The target is a bacterial acylneuraminate cytidylyltransferase.

Target sequence: MDMTHKKCGVLGLIPARGGSKRLPRKNLLTLVGQPLISYTIQAGLQANCIDELMVSTDDHEIAQVALAWGARVPFMRPCELARDDTSTFEVVRHALDYYKEVEGKLFEYVALLQPTSPLRSGEDIDNAMVFLRKKNADSVISVSELDHSPLWCNTLPDDLSMRTFLREDVKYKRSQELETYYRLNGAIYLCRTVQLLKEQTFFLKDHVYAHVMAREKSIDIDTSLELKLCEILLAEQLSGDNAFEKHQ

Starting binder sequence: MEEAKRQLKRVLQRYRNLLERVPDAERQGRKVESLYEGVDYAPSKNVLRNLVNTLQARQPRIRELVEAAGSEELEREFEELREKTREYKEAN

Modelled complex:
Amino acid sequence: MDMTHKKCGVLGLIPARGGSKRLPRKNLLTLVGQPLISYTIQAGLQANCIDELMVSTDDHEIAQVALAWGARVPFMRPCELARDDTSTFEVVRHALDYYKEVEGKLFEYVALLQPTSPLRSGEDIDNAMVFLRKKNADSVISVSELDHSPLWCNTLPDDLSMRTFLREDVKYKRSQELETYYRLNGAIYLCRTVQLLKEQTFFLKDHVYAHVMAREKSIDIDTSLELKLCEILLAEQLSGDNAFEKHQ
Amino acid sequence: MEEAKRQLKRVLQRYRNLLERVPDAERQGRKVESLYEGVDYAPSKNVLRNLVNTLQARQPRIRELVEAAGSEELEREFEELREKTREYKEAN
């Protein structure tokens, strides 16, 4: 270990570029009185396992919001790393390079926290780290149980025929006879930095495990539908919190 | 607004000073530092209140670290800061 570098534990990284096609200015949209990104910032600041929380953004308005909500924005993301085809790994590597070269900081783990998962909490992040250590893992990635088997899914032909929609071995099964499937929920990607840099992905070949999250915490904001659903769920949580604080 | 920011920065600075004296509190110190820096960017008292809420959410963890240090002086100082935090929130 270089004596001029400070060893740090976990870097919480929130990737938030200004460009979003399906939901313009998505990270700044108001969700129950706060910008969308603020929920992920709050979760990262509340998580006990995170040593430093930063937002990587190319957008000055997103940067100011992130700073106001208590995250760091140590740099503006270069525009060449904010294109639609920019990989998640490139964004993470750029941040790690900055901390090493400019601040002299080395992080043992990276926790990638997407702002489109506003219902993922600091406790969810801490539980993922606890699970990582319990499994002696190098990576933990959050998933959610599917409500519908992928075996009940298919593409459709132009004529919308259902003739080949189900496999013959699936056609007559009841739903409880189908295996439980899980999907990536986008909420937490946690990885040991050395392995992340070596394999250039959070999906390591070995020592990678799933952290299962509840469906109601796993909503990924992509359209106004998910936004409305999150508004309902958050309003219930915030009303309960306010009622509890006023309880005598 | 400017007074509310100044008052919050004073509270946060006292937390930073306390945490420098608490063993194994470097993580909490960095988090409080980022809250401190966020004060100048807050566009409203509502955002300042959210910074205070975030600080208060850290208090149980900070208490654990202070108690583990075994110093009655640090415990007394932390409890004074908890009270100052509450007073700030009620006044603003």

All structures and binding outcomes described here are computed predictions, not measurements.

The first variant changes the binder's leucine 18 to phenylalanine and arginine 61 to tyrosine. Leu18, in helix 1, has no lasting contact with the target, and Arg61, in helix 3, only grazes target Asn48. The predicted verdict on binding is an improvement, and the variant becomes the parent for further changes. Tyr61 packs against Asn48, while Phe18 stays out of the interface and binder Arg27 stops packing on target Ile50. A flat ring may cover the asparagine amide better than a flexible arginine does, although the two substitutions are not tested apart.

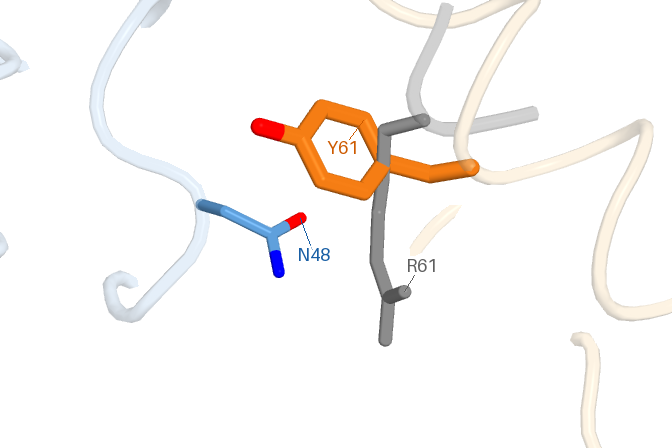
Arginine 61 to tyrosine beside target Asn48, with the old side chain in gray, the new one in orange and the target in blue. Here and below, any dashes link polar atoms that lie close in one sampled model; the discussion ignores those that don't recur across predictions.

Valine 47 to phenylalanine and asparagine 50 to threonine both alter helix 3. Val47 packs against target Ala68 and Trp69, and Asn50 lies against Trp69 while hydrogen bonding to target Gln42. Relative to the parent, the pair makes a far poorer predicted binder, and no reliable bound arrangement emerges. Phenylalanine may be too large for the valine's place, or threonine too short to reach Gln42.

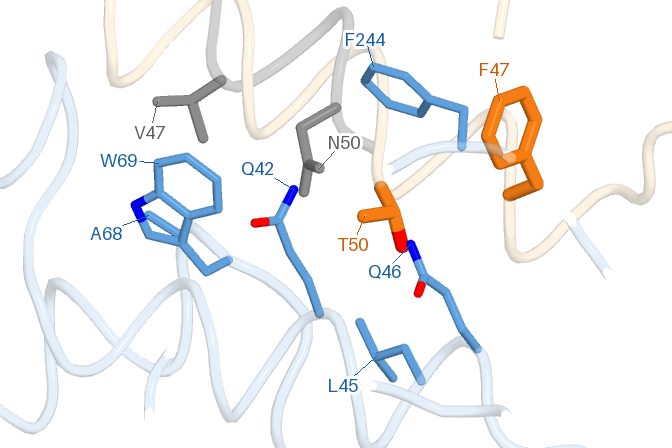
Asparagine 50 to threonine and valine 47 to phenylalanine, with target Gln42, Leu45, Gln46, Ala68 and Trp69.

Another variant combines arginine 27 to tyrosine, tyrosine 41 to phenylalanine and alanine 42 to serine. In helix 2, Arg27 forms a salt bridge with target Asp51 and a hydrogen bond to the backbone of target Asn48, while Tyr41 rests on target Leu67 and Ala68. Ala42, in the following loop, brushes Ala68. This variant shows much poorer predicted binding, and the model cannot place it with confidence. Removing the charge that pairs with Asp51 is a plausible cause, but the other substitutions may contribute.

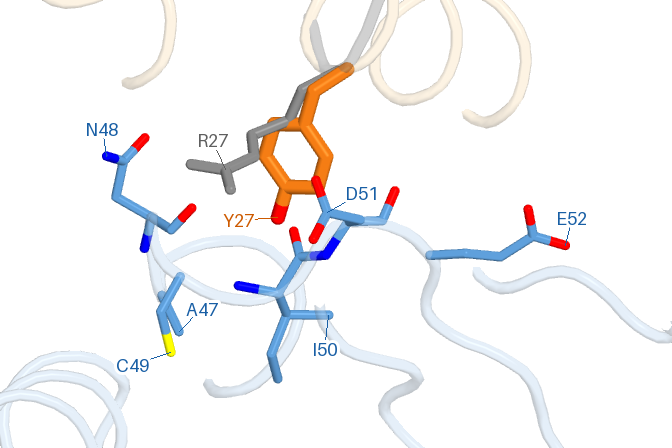
Arginine 27 to tyrosine, overlaid on the parent's pose, near target Asn48, Ile50 and Asp51.

Glutamate 26 to aspartate, glutamine 28 to glutamate and phenylalanine 78 to leucine come together. In helix 2, Glu26 forms a salt bridge with target Lys6, and Gln28 lightly touches target Asn48. Phe78, in helix 4, makes no regular target contact. Binding is predicted to improve, and all three substitutions pass into the new parent. Asp26 only skims Lys6, Glu28 remains marginal at Asn48, and Leu78 stays clear of the target. These contacts do not explain the gain.

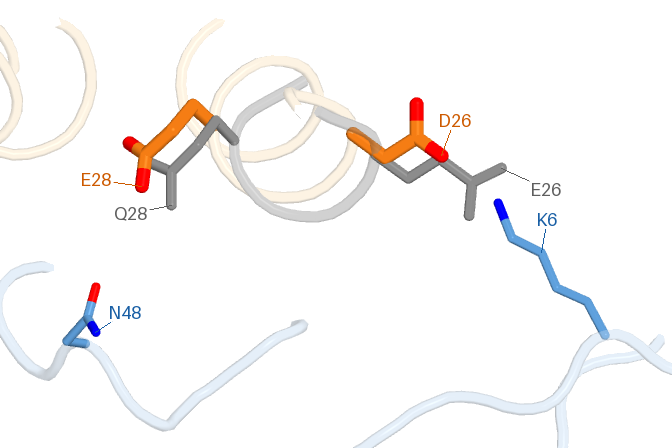
Glutamate 26 to aspartate and glutamine 28 to glutamate, with target Lys6 and Asn48.

Lysine 31 to glutamate is paired with tyrosine 61 to glycine. From helix 2, Lys31 donates hydrogen bonds to the backbone of target Ala47 and Ile50, and Tyr61 covers target Asn48. The result is a far poorer predicted binder than the parent, with no dependable pose. Backbone carbonyl oxygens carry partial negative charge, so they welcome a lysine ammonium group and would tend to repel a carboxylate. Glycine also removes the ring at Asn48 and may loosen helix 3.

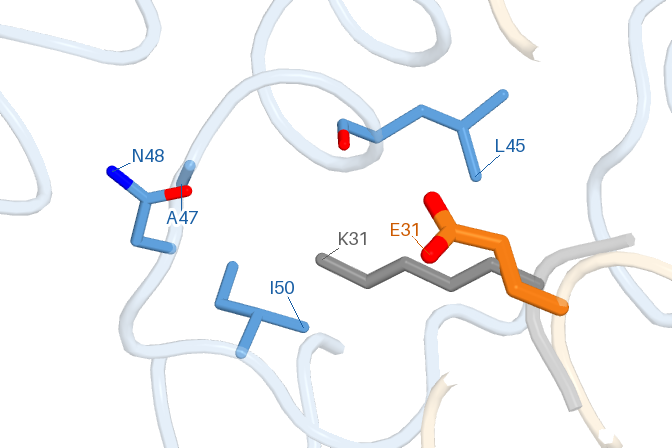
Lysine 31 to glutamate, with target Leu45, Ala47, Asn48 and Ile50.

Glutamate 28 to arginine and tyrosine 61 to tryptophan replace residues that both meet target Asn48, the first faintly and the second by packing. The variant shows poorer computed binding. Trp61 still packs on Asn48, and Arg28 just reaches target Asp51. Binder Lys31 gains contacts with target Gly44 and Leu45, but Arg27 loses its hydrogen bond to the Asn48 backbone, and Arg30 loses its salt bridge to Asp51 and comes near target Lys105, a like charge. An additional arginine may crowd this already positive stretch of the binder, though the larger ring could also be responsible.

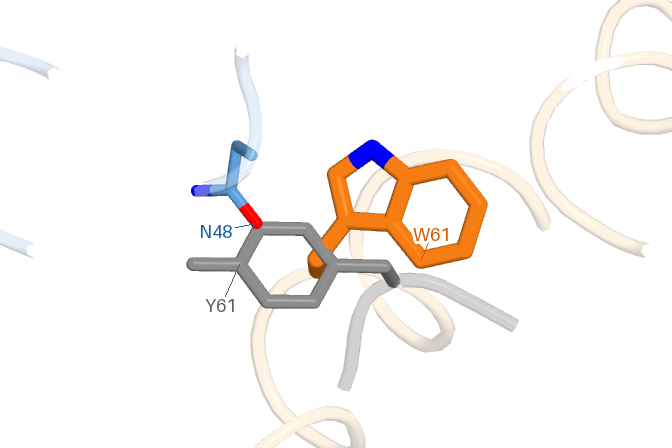
Tyrosine 61 to tryptophan beside target Asn48.

Proline 43 to leucine, asparagine 46 to aspartate and arginine 58 to phenylalanine make up the next variant. Pro43, in the loop, grazes target Ala68. In helix 3, Asn46 has no lasting target contact, whereas Arg58 hydrogen bonds to target Asn48 and the backbone of Leu45 and Gln46. Predicted binding worsens. Phe58 packs on Leu45 and binder Ala57 settles against Gln46, while Leu43 and Asp46 have no settled contact. The cost could lie in the ring's bulk, the added negative charge or a loop no longer stiffened by proline.

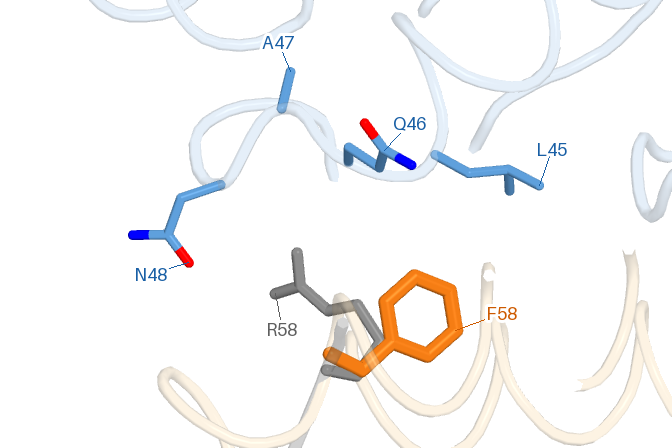
Arginine 58 to phenylalanine, with target Leu45, Gln46, Ala47 and Asn48.

Tyrosine 41 to glutamine is tried with asparagine 46 to histidine. Tyr41 lies on target Leu67 and Ala68, while Asn46 makes no regular contact. Compared with the parent, this is expected to be a poorer binder. Gln41 touches the same residues, His46 brushes target Gly33, Gln34 and Trp69, and binder Arg58 loses its bond to the backbone of target Leu45. A slender polar side chain probably covers this nonpolar patch less well than a ring, although the histidine's share is unknown.

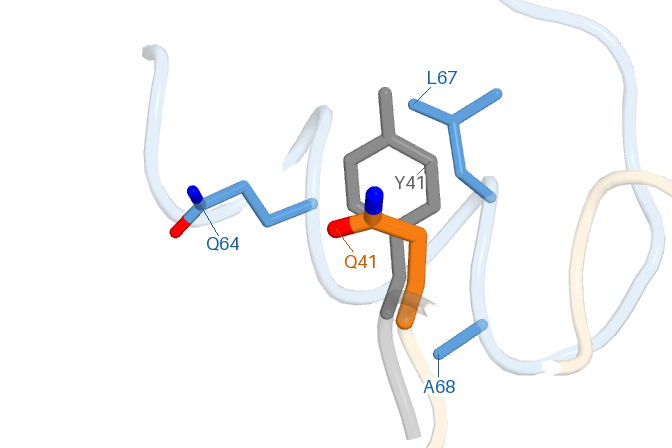
Tyrosine 41 to glutamine, with target Gln64, Leu67 and Ala68.

A further variant takes tyrosine 41 to phenylalanine, leucine 51 to arginine and tyrosine 61 to serine. The original residues pack, respectively, on target Leu67 and Ala68, on Trp69 and on Asn48. It shows much poorer predicted binding. Phe41 preserves the tyrosine's contacts, Arg51 hydrogen bonds to the backbone of Leu67 and Ala68, and Ser61 hydrogen bonds to Asn48. The new bonds apparently do not repay the packing lost at Trp69 and Asn48, perhaps because polar groups must give up water to form them.

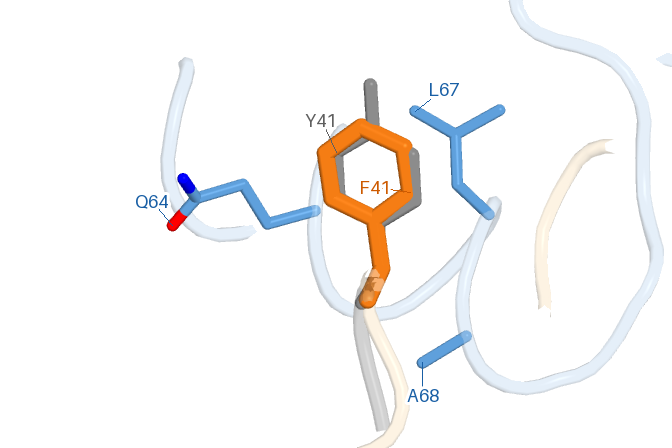
Tyrosine 41 to phenylalanine, with target Gln64, Leu67 and Ala68.

Arginine 27 to methionine is tested alone. The arginine packs on target Asn48 and Asp51, bonding to the backbone of the first and pairing with the charge of the second. The computed verdict is weaker binding. Met27 still leans on Asp51 but makes neither polar interaction. Binder Arg30 also loses its salt bridge to Asp51 and approaches target Lys105, and Arg58 lets go of the target's Leu45 backbone. A long flexible chain is evidently insufficient here, which suggests that the charged tip matters.

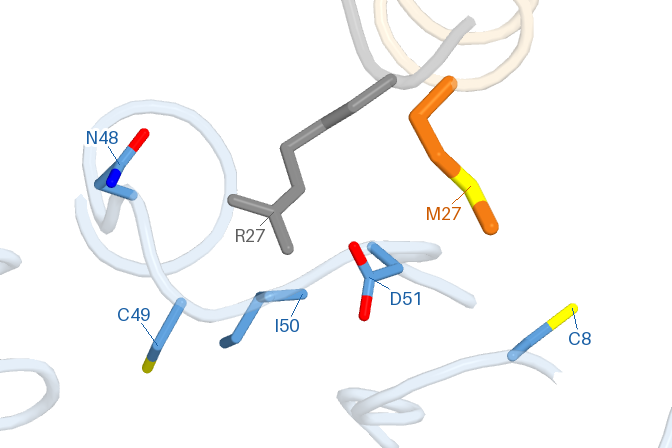
Arginine 27 to methionine, with target Asn48, Cys49, Ile50 and Asp51.

Glycine 38 to valine and tyrosine 41 to tryptophan lie about a turn apart in helix 2. Both original residues face target Leu67 and Ala68, the glycine just touching and the tyrosine packing. Together the substitutions make a far poorer predicted binder than the parent, and its position on the target is uncertain. Each adds bulk, so the helix may no longer be able to approach closely.

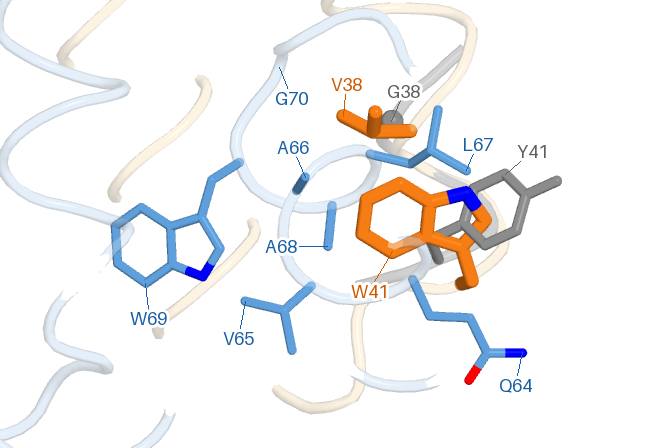
Tyrosine 41 to tryptophan and glycine 38 to valine, overlaid on the parent's pose, near target Leu67, Ala68 and Trp69.

Leucine 51 to isoleucine changes only the shape of a helix 3 side chain that packs on target Trp69. The variant shows poorer modelled binding. Ile51 no longer packs on the tryptophan and only grazes target Ala68. Isoleucine branches closer to the backbone, which probably keeps its bulk from reaching the indole ring. Hydrophobicity alone does not seem to satisfy this position.

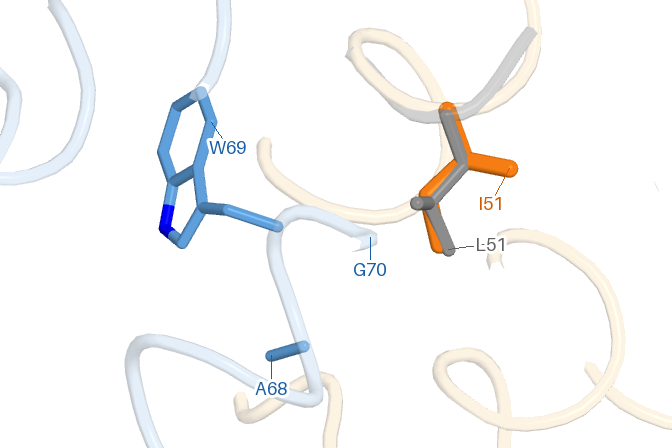
Leucine 51 to isoleucine, with target Ala68, Trp69 and Gly70.

Asparagine 17 to aspartate adds a negative charge in helix 1, at a position without lasting target contact. Predicted binding holds about steady, and the parent is retained. Asp17 likewise stays off the interface. Binder Arg58 loses its hydrogen bond to the backbone of target Leu45, which suggests that this bond is worth little.

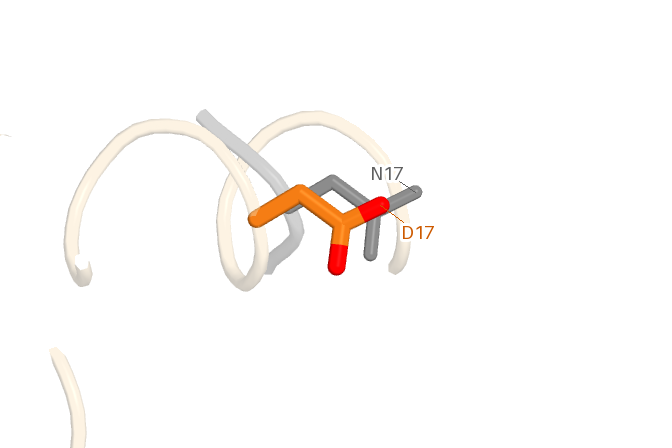
Asparagine 17 to aspartate, with no target residue near enough to be shown.

Arginine 27 to tyrosine now appears by itself, replacing the side chain that bonds to the target's Asn48 backbone and pairs with Asp51. Relative to the parent, it makes a far poorer predicted binder. Tyr27 hydrogen bonds to the backbone of target Ala47, Asn48 and Ile50 and packs on Asn48, Ile50 and Asp51, but the salt bridge is gone. Binder Lys31 gains packing on target Leu45 and loses its bond to Ile50. As with methionine, a neutral residue leaves Asp51 without this partner, and the ring may additionally intrude on the lysine's site. This substitution could be enough to explain the loss in the earlier combination containing it.

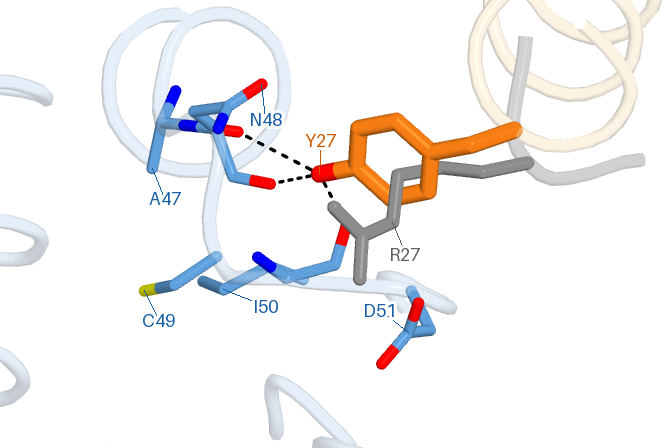
Arginine 27 to tyrosine, with target Ala47, Asn48, Ile50 and Asp51.

Lysine 31 to glutamate returns, this time with tyrosine 61 to isoleucine. In the parent, the lysine bonds to the backbone of target Ala47 and Ile50, and the tyrosine lies on target Asn48. The variant shows much poorer predicted binding and has no trustworthy pose. The result is alike with glycine or isoleucine at 61, which points toward the shared charge reversal, though both variants also lack the tyrosine.

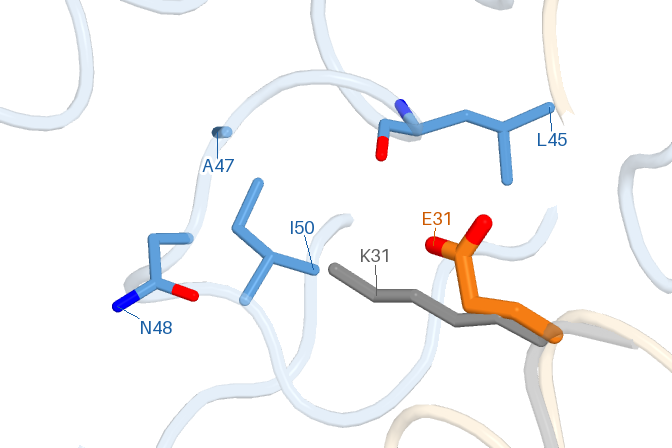
Lysine 31 to glutamate, overlaid on the parent's pose, near target Leu45, Ala47, Asn48 and Ile50.

Alanine 42 to isoleucine and valine 47 to isoleucine enlarge side chains around target Ala68. Ala42 brushes it, and Val47 packs on both it and target Trp69. Binding is predicted to worsen sharply. Ile42 now packs on Ala68, and Ile47 keeps only Trp69. Binder Tyr61 gains a hydrogen bond to target Asn48, but Leu51 comes off Trp69 and Arg58 loses its bond to the target's Leu45 backbone. The extra bulk may wedge helix 3 out of place.

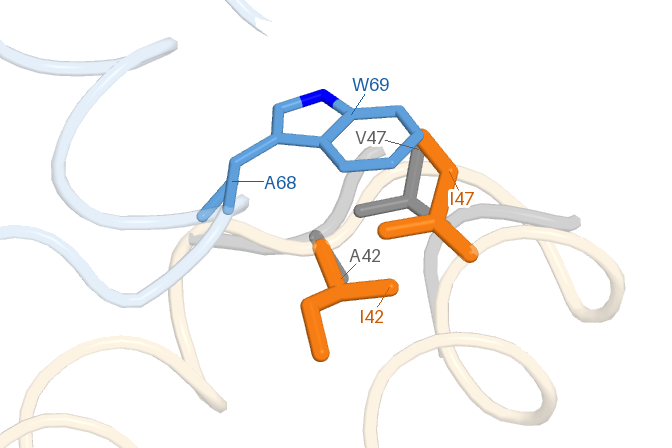
Valine 47 to isoleucine and alanine 42 to isoleucine, with target Ala68 and Trp69.

Arginine 58 to isoleucine removes a side chain that hydrogen bonds to target Asn48 and the backbone of Leu45 and Gln46. It makes a far better predicted binder than the parent and is kept. Ile58 itself only grazes Leu45, but binder Lys31 now packs on that residue and Ala57 on Gln46. A compact, neutral side chain may let the surfaces settle together and ease repulsion among the binder's positive charges. The Ala57 contact also appeared with phenylalanine at 58, whose variant fared worse, so it is no guarantee of a gain. That variant had a larger side chain here and other substitutions besides.

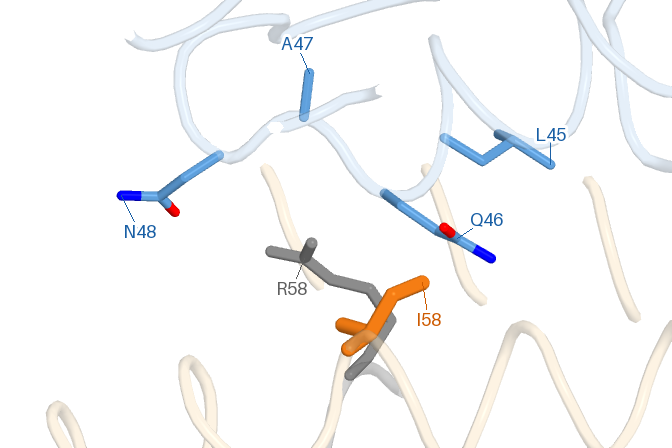
Arginine 58 to isoleucine, with target Leu45, Gln46, Ala47 and Asn48.

This last variant is the best overall, with a confidently modelled interface and far better predicted binding than the starting design. It carries Phe18, Asp26, Glu28, Ile58, Tyr61 and Leu78.

Final binder sequence: MEEAKRQLKRVLQRYRNFLERVPDADREGRKVESLYEGVDYAPSKNVLRNLVNTLQAIQPYIRELVEAAGSEELERELEELREKTREYKEAN

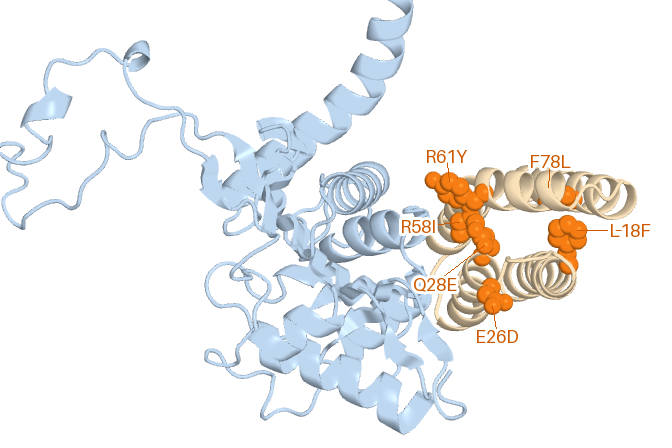
The final complex, with the target in pale blue, the binder in pale orange and the side chains that differ from the start as orange spheres.

The predictions favor a binder that meets the target's loop from Ala47 to Asp51 with positive hydrogen bond donors. Binder Arg27 and Arg30 pair with target Asp51, and Lys31 bonds to the backbone of Leu45, Ala47 and Ile50. Neutral replacements at 27 are disfavored, as are both variants with glutamate at 31. Nearby in the final model, binder Asp26 pairs with target Lys6, and Ser34 bonds to the backbone of Gly70.

At target Leu67, Ala68 and Trp69, the predictions favor closely fitted packing from binder Tyr41, Val47 and Leu51, with Asn50 resting on Trp69 and bonding to target Gln42. Positions 38 and 42 appear best left small, although the evidence comes from combined substitutions. Added bulk around this patch and altered branching at 51 are best avoided.

Along target Leu45, Gln46 and Asn48, the favored binder surface is uncharged: Thr54 and Ala57 for packing, isoleucine in place of arginine at 58, and tyrosine over Asn48 at 61. Across these variants, additional hydrogen bonds do not reliably improve predicted binding, and the favored designs keep both the charge pairing at Asp51 and the close fit at Trp69.